Student: The target is the Caudovirales tail fiber assembly protein from Caballeronia glebae.
Target sequence: MSFPTPDQIKLQNTAMRDSLLALAKNAIVSFQDAVDPDEANNAENALLKQWKQFRVAVNRVDFTLTSPNSLGR
Starting binder, the first template: MNLIKIILEGITRLEELIDNIEKGKQSPEDAIAVIEALVKIVKTMFKHVSKEPHISPKVKKLIRKKLKKIEKFLKKFK

Predicted structure:
């Protein structure tokens, strides 16, 4: 049988999720530093909200799902 | 901090997600919402950064080209 293993798919998808969350973390920290002292402009406030919404979207995806093709017997 | 770096990293992640979808490693249904959210953010950040006169025109052109290609991919799912 020469189909990809669930472990190979899971590893790659976990790394992708981690890289997306790291990107969001860096951005959120930067914008939150402006917002906390109440010095952020409207664009910075909107971007902070959008990055937090992006993080929610990433967390909703189950990156650990395996390929369903191995059960088609 | 370095907004251009964040934009470029976002584009790299977008290109990797699209590649995964095209190779069948990731379901489009699950990933499209993530791609749309990140494209929206990158476009908004780029709009604000591109107003700064010290940003290289070559870098701006590269970012616009990559975003155009990504949005063309997204149109396939609308």
């Amino acid at each position: 049988m020469s189909f990809p293993t669930p472990d190979q798919i899971k590893l790659q998808n976990t790394a992708m999720r981690d890289s997306l969350l790291a990107l969001a973390k860096n951005a959120i920290v930067s914008f939150q530093d402006a917002v906390d002292p109440d010095e952020a402009n409207n664009a910075e406030n909107a971007l902070l909200k959008q990055w937090k919404q992006f993080r929610v979207a990433v967390n909703r995806v189950d990156f650990t799902l395996t390929s369903p093709n191995s059960l088609g017997r | 901090m370095n907004l251009i770096k964040i934009i470029l990293e976002g584009i790299t992640r977008l290109e990797e997600l699209i590649d995964n979808i095209e190779k069948g490693k990731q379901s489009p249904e699950d990933a499209i919402a993530v791609i749309e959210a990140l494209v929206k953010i990158v476009k908004t950040m780029f709009k604000h950064v591109s107003k700064e006169p010290h940003i290289s025109p070559k870098v701006k052109k590269l970012i616009r080209k990559k975003l155009k290609k990504i949005e063309k991919f997204l149109k396939k799912f609308k």
All of this is computed, not measured: a structure prediction model supplies the structures, and its own appraisal of the interface, not an assay, decides each outcome. Will the target be bound less tightly after E9Q, V34I and L38F together?

Tutor: No, about equally tightly, by prediction, so the template stays as it is. In the template, V34 and L38 sit on the binder's helix 2. V34 packs against the target's F54, A57 and V58, and L38 against its L23, W51 and F54. The larger I34 keeps its contacts and adds L20, V61 and F63, while F38 keeps the two aromatics but loses L23. E9, on helix 1, only grazes L23, and so does Q9. Elsewhere, the binder's E16 and L17 each lose a contact, and K25 loses its hydrogen bond to Q12. Gains and losses may simply offset each other.

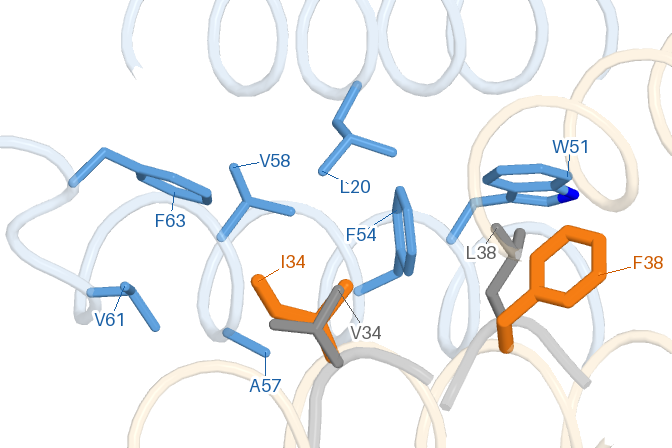
Close-up of V34I and L38F, with the old side chains gray, the new ones orange and the target's residues, including L20, W51, F54 and F63, blue. The close-ups each come from a single predicted structure, whose polar contacts are dashed; the description keeps to bonds found in a majority of the models.

Student: Explain what R13Q with K25Q does to the binding of the binder.

Tutor: It is predicted to leave binding essentially unchanged, and the template stands. R13, on helix 1, lies against the target's S19 and L20, and Q13 does the same. K25, in the loop between the first two helices, hydrogen-bonds to the target's Q12. Q25 gives that up, packs on I9 instead, and makes a hydrogen bond from its backbone to N13. Both substitutions remove a positive charge, so neither charge looks essential here, at least when the two go together.

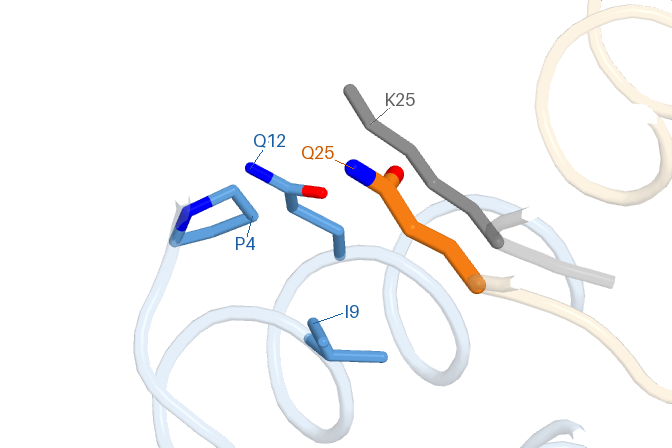
Close-up of K25Q beside the target's P4, I9 and Q12.

Student: Classify the effect of A37I on interface affinity: enhancing, neutral, or detrimental?

Tutor: Enhancing, in the prediction, and I37 joins the template. Position 37 is on helix 2, facing the target's F54. Alanine already touches that ring, and isoleucine touches the same residue, so the list of contacts does not grow. The likely reason is size: isoleucine has more nonpolar surface to lay against an aromatic side chain. As this is a single substitution, the gain belongs to it alone.

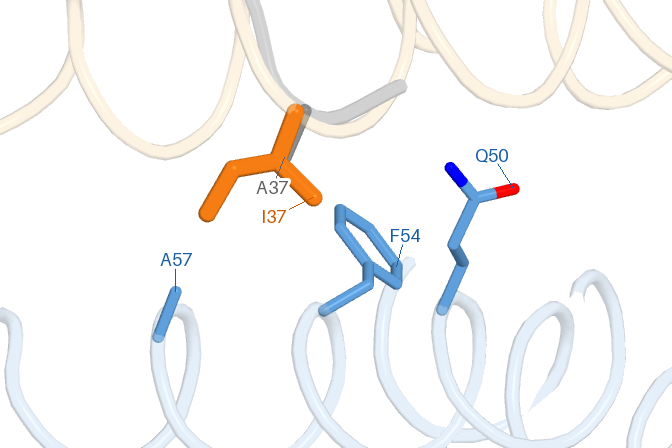
Close-up of A37I near the target's Q50, F54 and A57.

Student: Will the target be bound less tightly after N20P, Q26P and V34Q?

Tutor: Yes, far less tightly, according to the prediction, so the template is kept. There, N20 near the end of helix 1 and Q26 in the loop make only light contacts, N20 with the target's N13 and M16, Q26 with N13, F63 and L65. V34 is the real packing residue, against F54, A57 and V58. The mutant has no reliably predicted placement on the target, so its new contacts can't be read. Proline tends to break helices, and glutamine is polar where valine met nonpolar neighbors; either could contribute, and the mutant doesn't separate them.

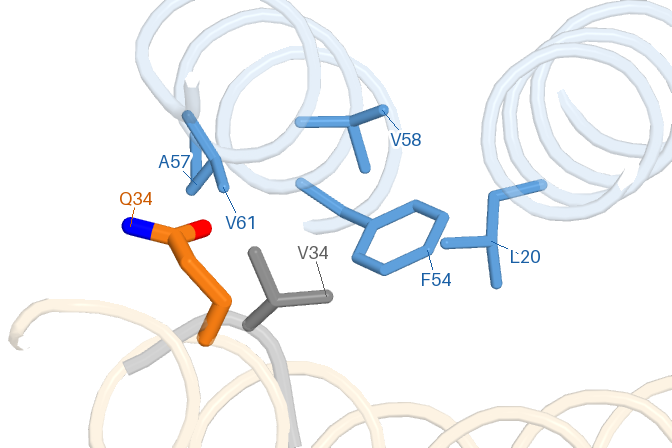
Close-up of V34Q, with the mutant laid onto the earlier design's pose, near the target's L20, F54, A57, V58 and V61.

Student: Explain what L17Y and L38Q do together.

Tutor: Together they are predicted to impair binding severely, and neither is kept. L17, on helix 1, packs against the target's M16 and L20; Y17 keeps both and adds F63. L38 touches L23, W51 and F54, and Q38 keeps only the two aromatics. The whole binder also shifts, and I6 and R13 lose contacts on helix 1. A polar glutamine in a nonpolar, aromatic patch is a plausible cause, but the tyrosine can't be cleared.

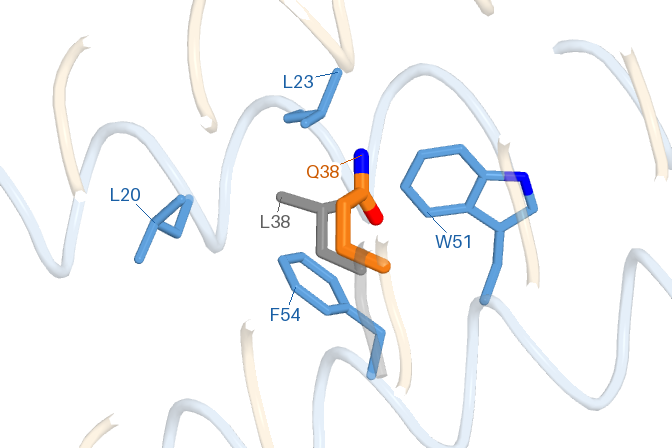
Close-up of L38Q near the target's L20, L23, W51 and F54.

Student: How would you classify S27G, I37M and K40R: enhancing, neutral, or detrimental?

Tutor: Neutral, as predicted, so the template keeps S27, I37 and K40. S27 in the loop and K40 on helix 2 make only slight contact, with the target's L65 and Q50 respectively, and their replacements make none that lasts. M37 still packs on F54 and reaches Q53 and A57 as well, while neighboring V34 lets go of A57. Methionine is also nonpolar, which may be why it serves about as well as isoleucine in this combination.

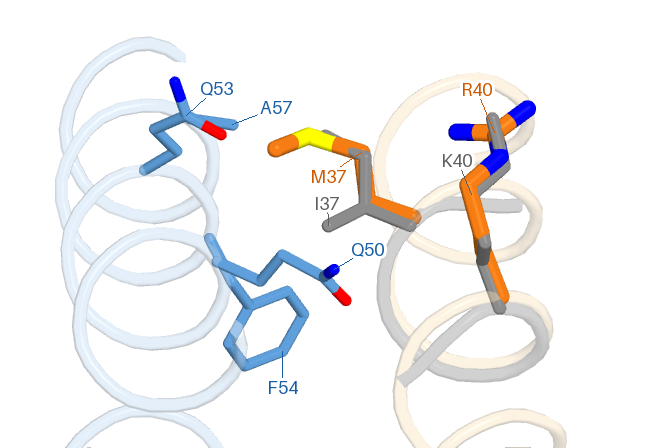
Close-up of I37M and K40R near the target's Q50, Q53, F54 and A57.

Student: Next come I6V and Q26M. Is the target bound less tightly?

Tutor: No, more tightly, the prediction says, and both substitutions enter the template. I6, on helix 1, packs on the target's A27 and W51; the smaller V6 keeps only W51. In the loop, Q26 brushes N13, F63 and L65, whereas M26 packs firmly on N13. K25's hydrogen bond to Q12, L38's contact with L23 and M45's contact with F31 all disappear. The contacts therefore don't explain the improvement, and it can't be assigned to either substitution.

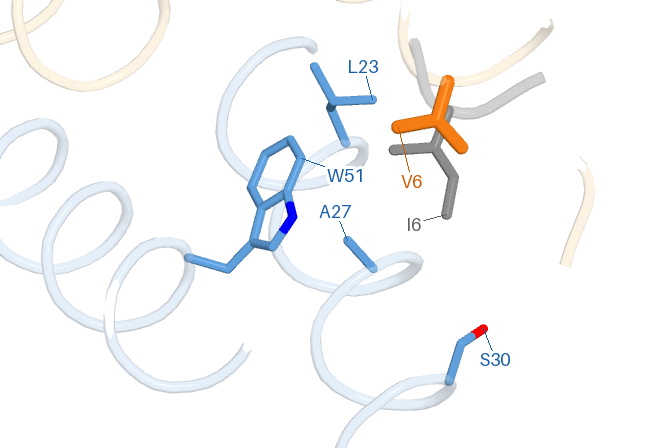
Close-up of I6V near the target's L23, A27, S30 and W51.

Student: What do E9R and L38I do to binding?

Tutor: They impair it, by prediction, and the template is unchanged. R9 grazes the target's L23 just as E9 does. On helix 2, L38 packs against both W51 and F54, but I38 holds only F54. R13 picks up a hydrogen bond to S19, which evidently doesn't compensate. Losing the tryptophan contact is the likeliest reason, since isoleucine is as nonpolar as leucine but shaped differently. The charge reversal at position 9 might still play a part.

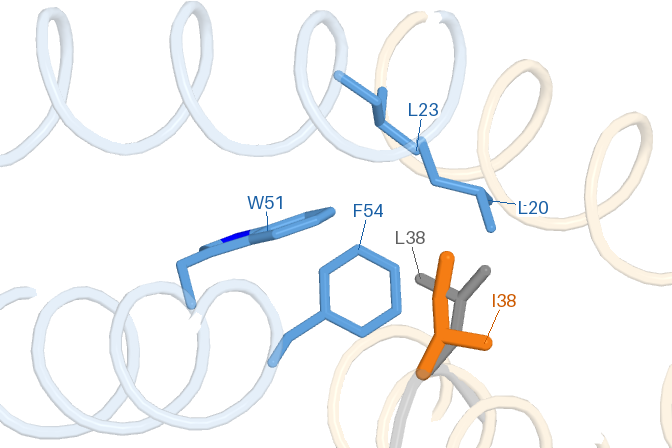
Close-up of L38I near the target's L20, L23, W51 and F54.

Student: Classify I41T for me, on its own.

Tutor: Detrimental, in the prediction, so I41 stays. It sits on helix 2 and packs against the target's Q50, W51 and F54. T41 still reaches Q50 and W51 but loses F54. On helix 1, L3, V6 and R13 gain contacts with F31, A27 and L23, yet the mutant still ranks lower. Threonine is smaller and more polar than isoleucine, which probably suits this aromatic neighborhood less well. Here the loss can be pinned on one substitution.

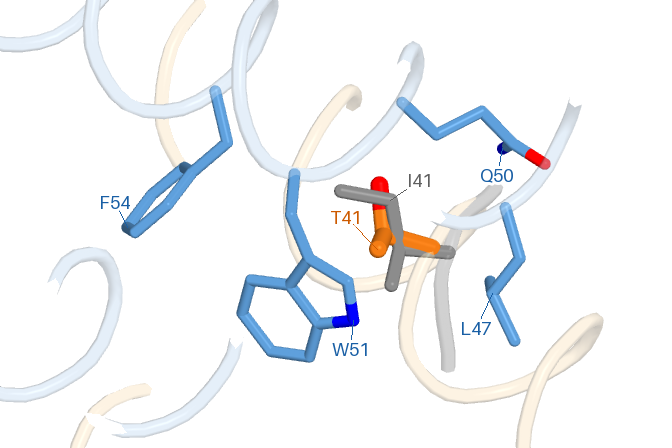
Close-up of I41T near the target's L47, Q50, W51 and F54.

Student: Will the target be bound less tightly after R13P and I37V?

Tutor: Yes, less tightly, as modelled, and the template remains. The listed contacts are the same before and after: residue 13 packs on the target's L20, and residue 37 on F54. The contacts therefore don't explain the drop. Proline within helix 1 may disturb the helix, and valine offers less nonpolar surface than isoleucine, but the two changes were made together.

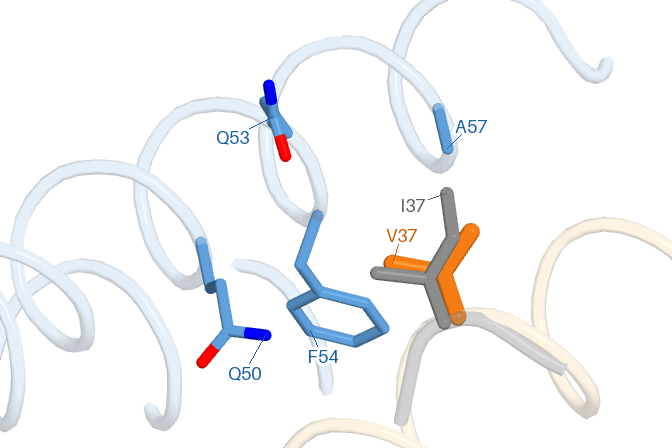
Close-up of I37V near the target's Q50, Q53, F54 and A57.

Student: Explain what K76M does.

Tutor: It is predicted to leave binding about the same, and K76 is retained. This residue lies near the end of helix 3, and neither lysine nor methionine has a steady contact with the target. Distance from the interface is the simplest explanation.

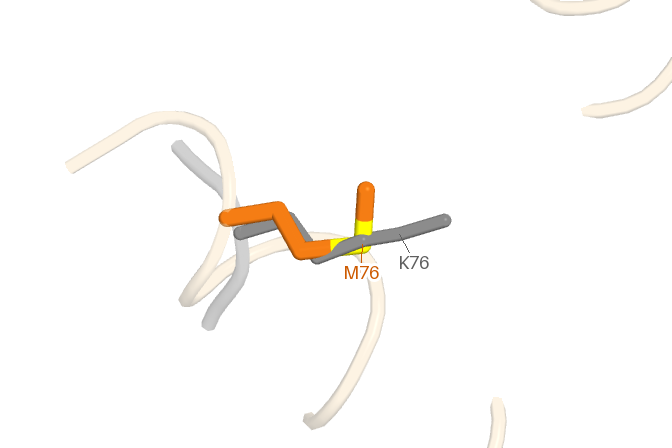
Close-up of K76M, with no target residue close enough to be drawn.

Student: Now K25H, A31I and T44N. Enhancing, neutral, or detrimental?

Tutor: Enhancing, the prediction says, and all three move into the template. In the loop, K25 packs on the target's P4 and makes a backbone hydrogen bond to N13; H25 keeps that bond and packs on I9 instead. On helix 2, A31 has no steady contact, while I31 packs on V61 and F63. T44 packs on L47, whereas N44 hydrogen-bonds to Q50. M26 also gains M16. The new nonpolar contacts of I31 are an attractive explanation, but no mutant tests the three separately.

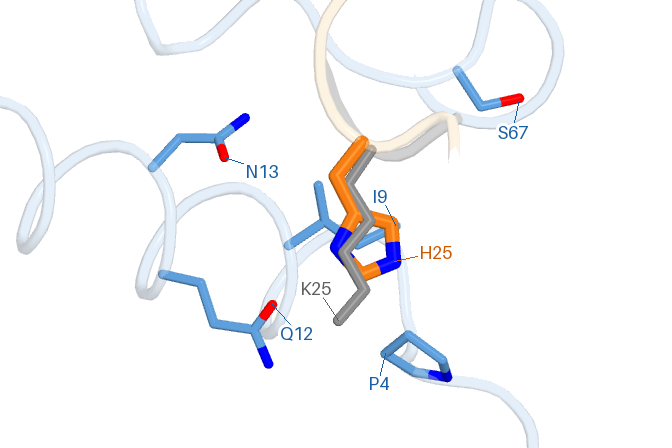
Close-up of K25H near the target's P4, I9, Q12, N13 and S67.

Student: Is the target bound less tightly after E16Q, M45T and H54L?

Tutor: Yes, less tightly, by prediction, so none is adopted. On helix 1, Q16 keeps E16's contact with the target's M16, and position 54, in a loop, has no steady contact either way. The clear change is on helix 2: M45 packs on F31, L47 and W51, while T45 has only a hydrogen bond to W51. M1 also lets go of S30 and F31, and I31 of V61, despite new contacts from V6, E9 and H48. The shorter, more polar threonine probably fills this nonpolar site poorly, though the substitutions came together.

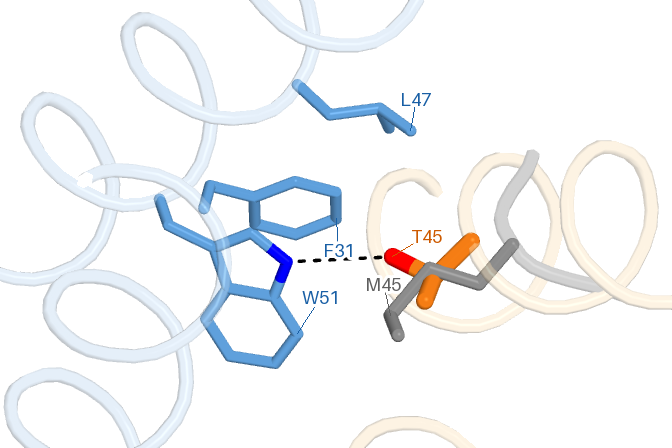
Close-up of M45T near the target's F31, L47 and W51.

Student: What do M1E, L3V and K40G do to the binding of the binder?

Tutor: They impair it badly, in the prediction, and the template stands. At the binder's start, M1 packs on the target's S30 and F31, and L3 lightly touches F31. E1 and V3 have no steady contact at all, while G40 on helix 2 still grazes Q50, as K40 does. A charged glutamate replacing a nonpolar methionine beside F31 is a reasonable suspect, but the shares of the three can't be told apart.

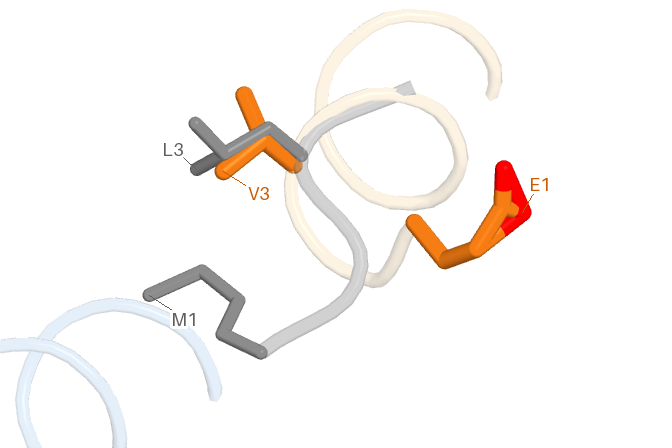
Close-up of M1E and L3V, with the old binder laid onto the new pose and no target residue close enough to be drawn.

Student: And L3A alone: how would you classify it?

Tutor: Detrimental, and strongly so, as predicted; L3 is kept. L3 lies at the start of helix 1 and makes only light contact with the target's F31. A3 makes none that is steady, and M1 loses F31 too. Alanine has much less nonpolar surface, which fits the direction of the result. Such a large drop from so light a contact is not fully explained by the contacts.

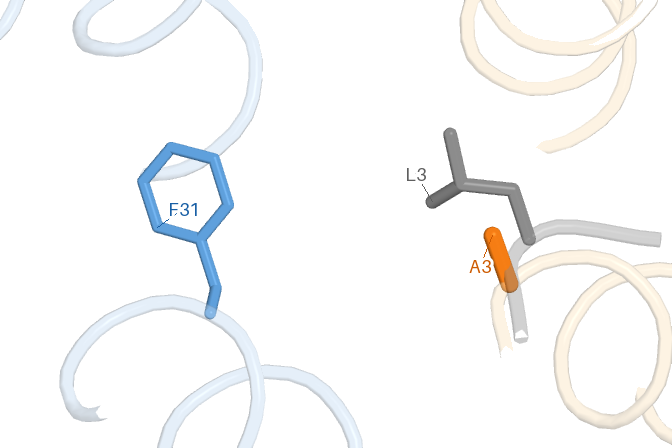
Close-up of L3A near the target's F31.

Student: Will the target be bound less tightly after H25E and M45T?

Tutor: Yes, less tightly, the prediction says, and the template is not altered. E25 packs on the target's P4 and I9 and hydrogen-bonds to Q12, but the backbone bond to N13 is gone. T45 again exchanges packing on F31, L47 and W51 for a hydrogen bond to W51. M1 loses S30 and F31, and M26 loses M16, while V6, L38 and H48 gain contacts. The loss of nonpolar packing at 45 is a likely contributor, with the share of E25 unknown.

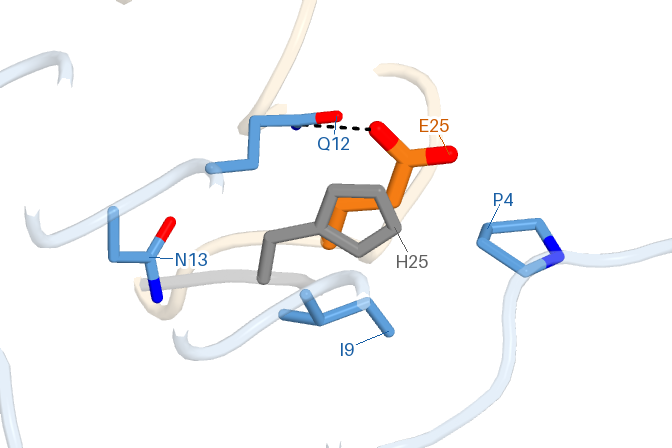
Close-up of H25E near the target's P4, I9, Q12 and N13.

Student: Which design is best overall, then?

Tutor: The template that gained K25H, A31I and T44N. It also carries A37I, I6V and Q26M, and it is predicted to bind far better than the starting binder.
Best design: MNLIKVILEGITRLEELIDNIEKGHMSPEDIIAVIEILVKIVKNMFKHVSKEPHISPKVKKLIRKKLKKIEKFLKKFK

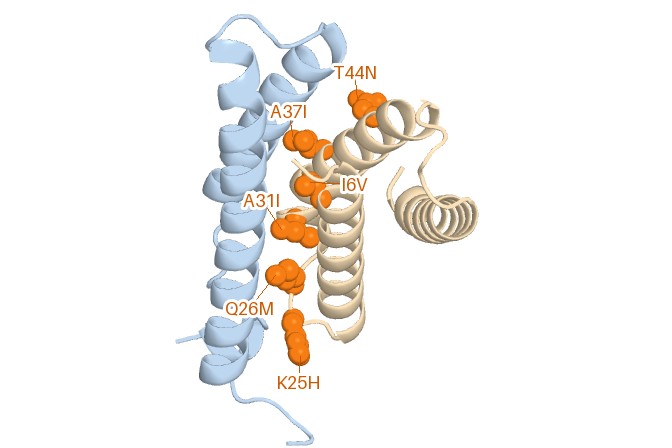
The whole final complex, target pale blue and binder pale orange, with the side chains that differ from the start shown as orange spheres.

Student: What does this target want from a binder?

Tutor: Mostly, the predictions favor nonpolar side chains along the binder's helix 2, facing the target's W51 and F54 and their neighbors. I41 is the firmest case, since threonine alone weakens the prediction. At 37, isoleucine clearly beats alanine; methionine seems tolerated, and valine is doubtful. Leucine suits 38, where phenylalanine passes in company but glutamine and isoleucine appear in weaker mutants. Valine or isoleucine serves at 34. Methionine looks right at 45, as both mutants with threonine there fare worse, though never alone.

On helix 1, keep L3, whose loss by itself is very costly, and preferably a nonpolar M1 near F31. Position 13 seems to accept glutamine as well as arginine. In the loop, H25 and M26 belong to improved designs, as does I31 on helix 2, but their separate contributions are unproven.

Avoid polar or shortened side chains where the binder meets the nonpolar surface, and be wary of proline at 13, 20 and 26, where it appears only in weaker mutants. Don't expect much from position 76, far from the target. And don't just count contacts: several mutants gain some and are still predicted to bind less well.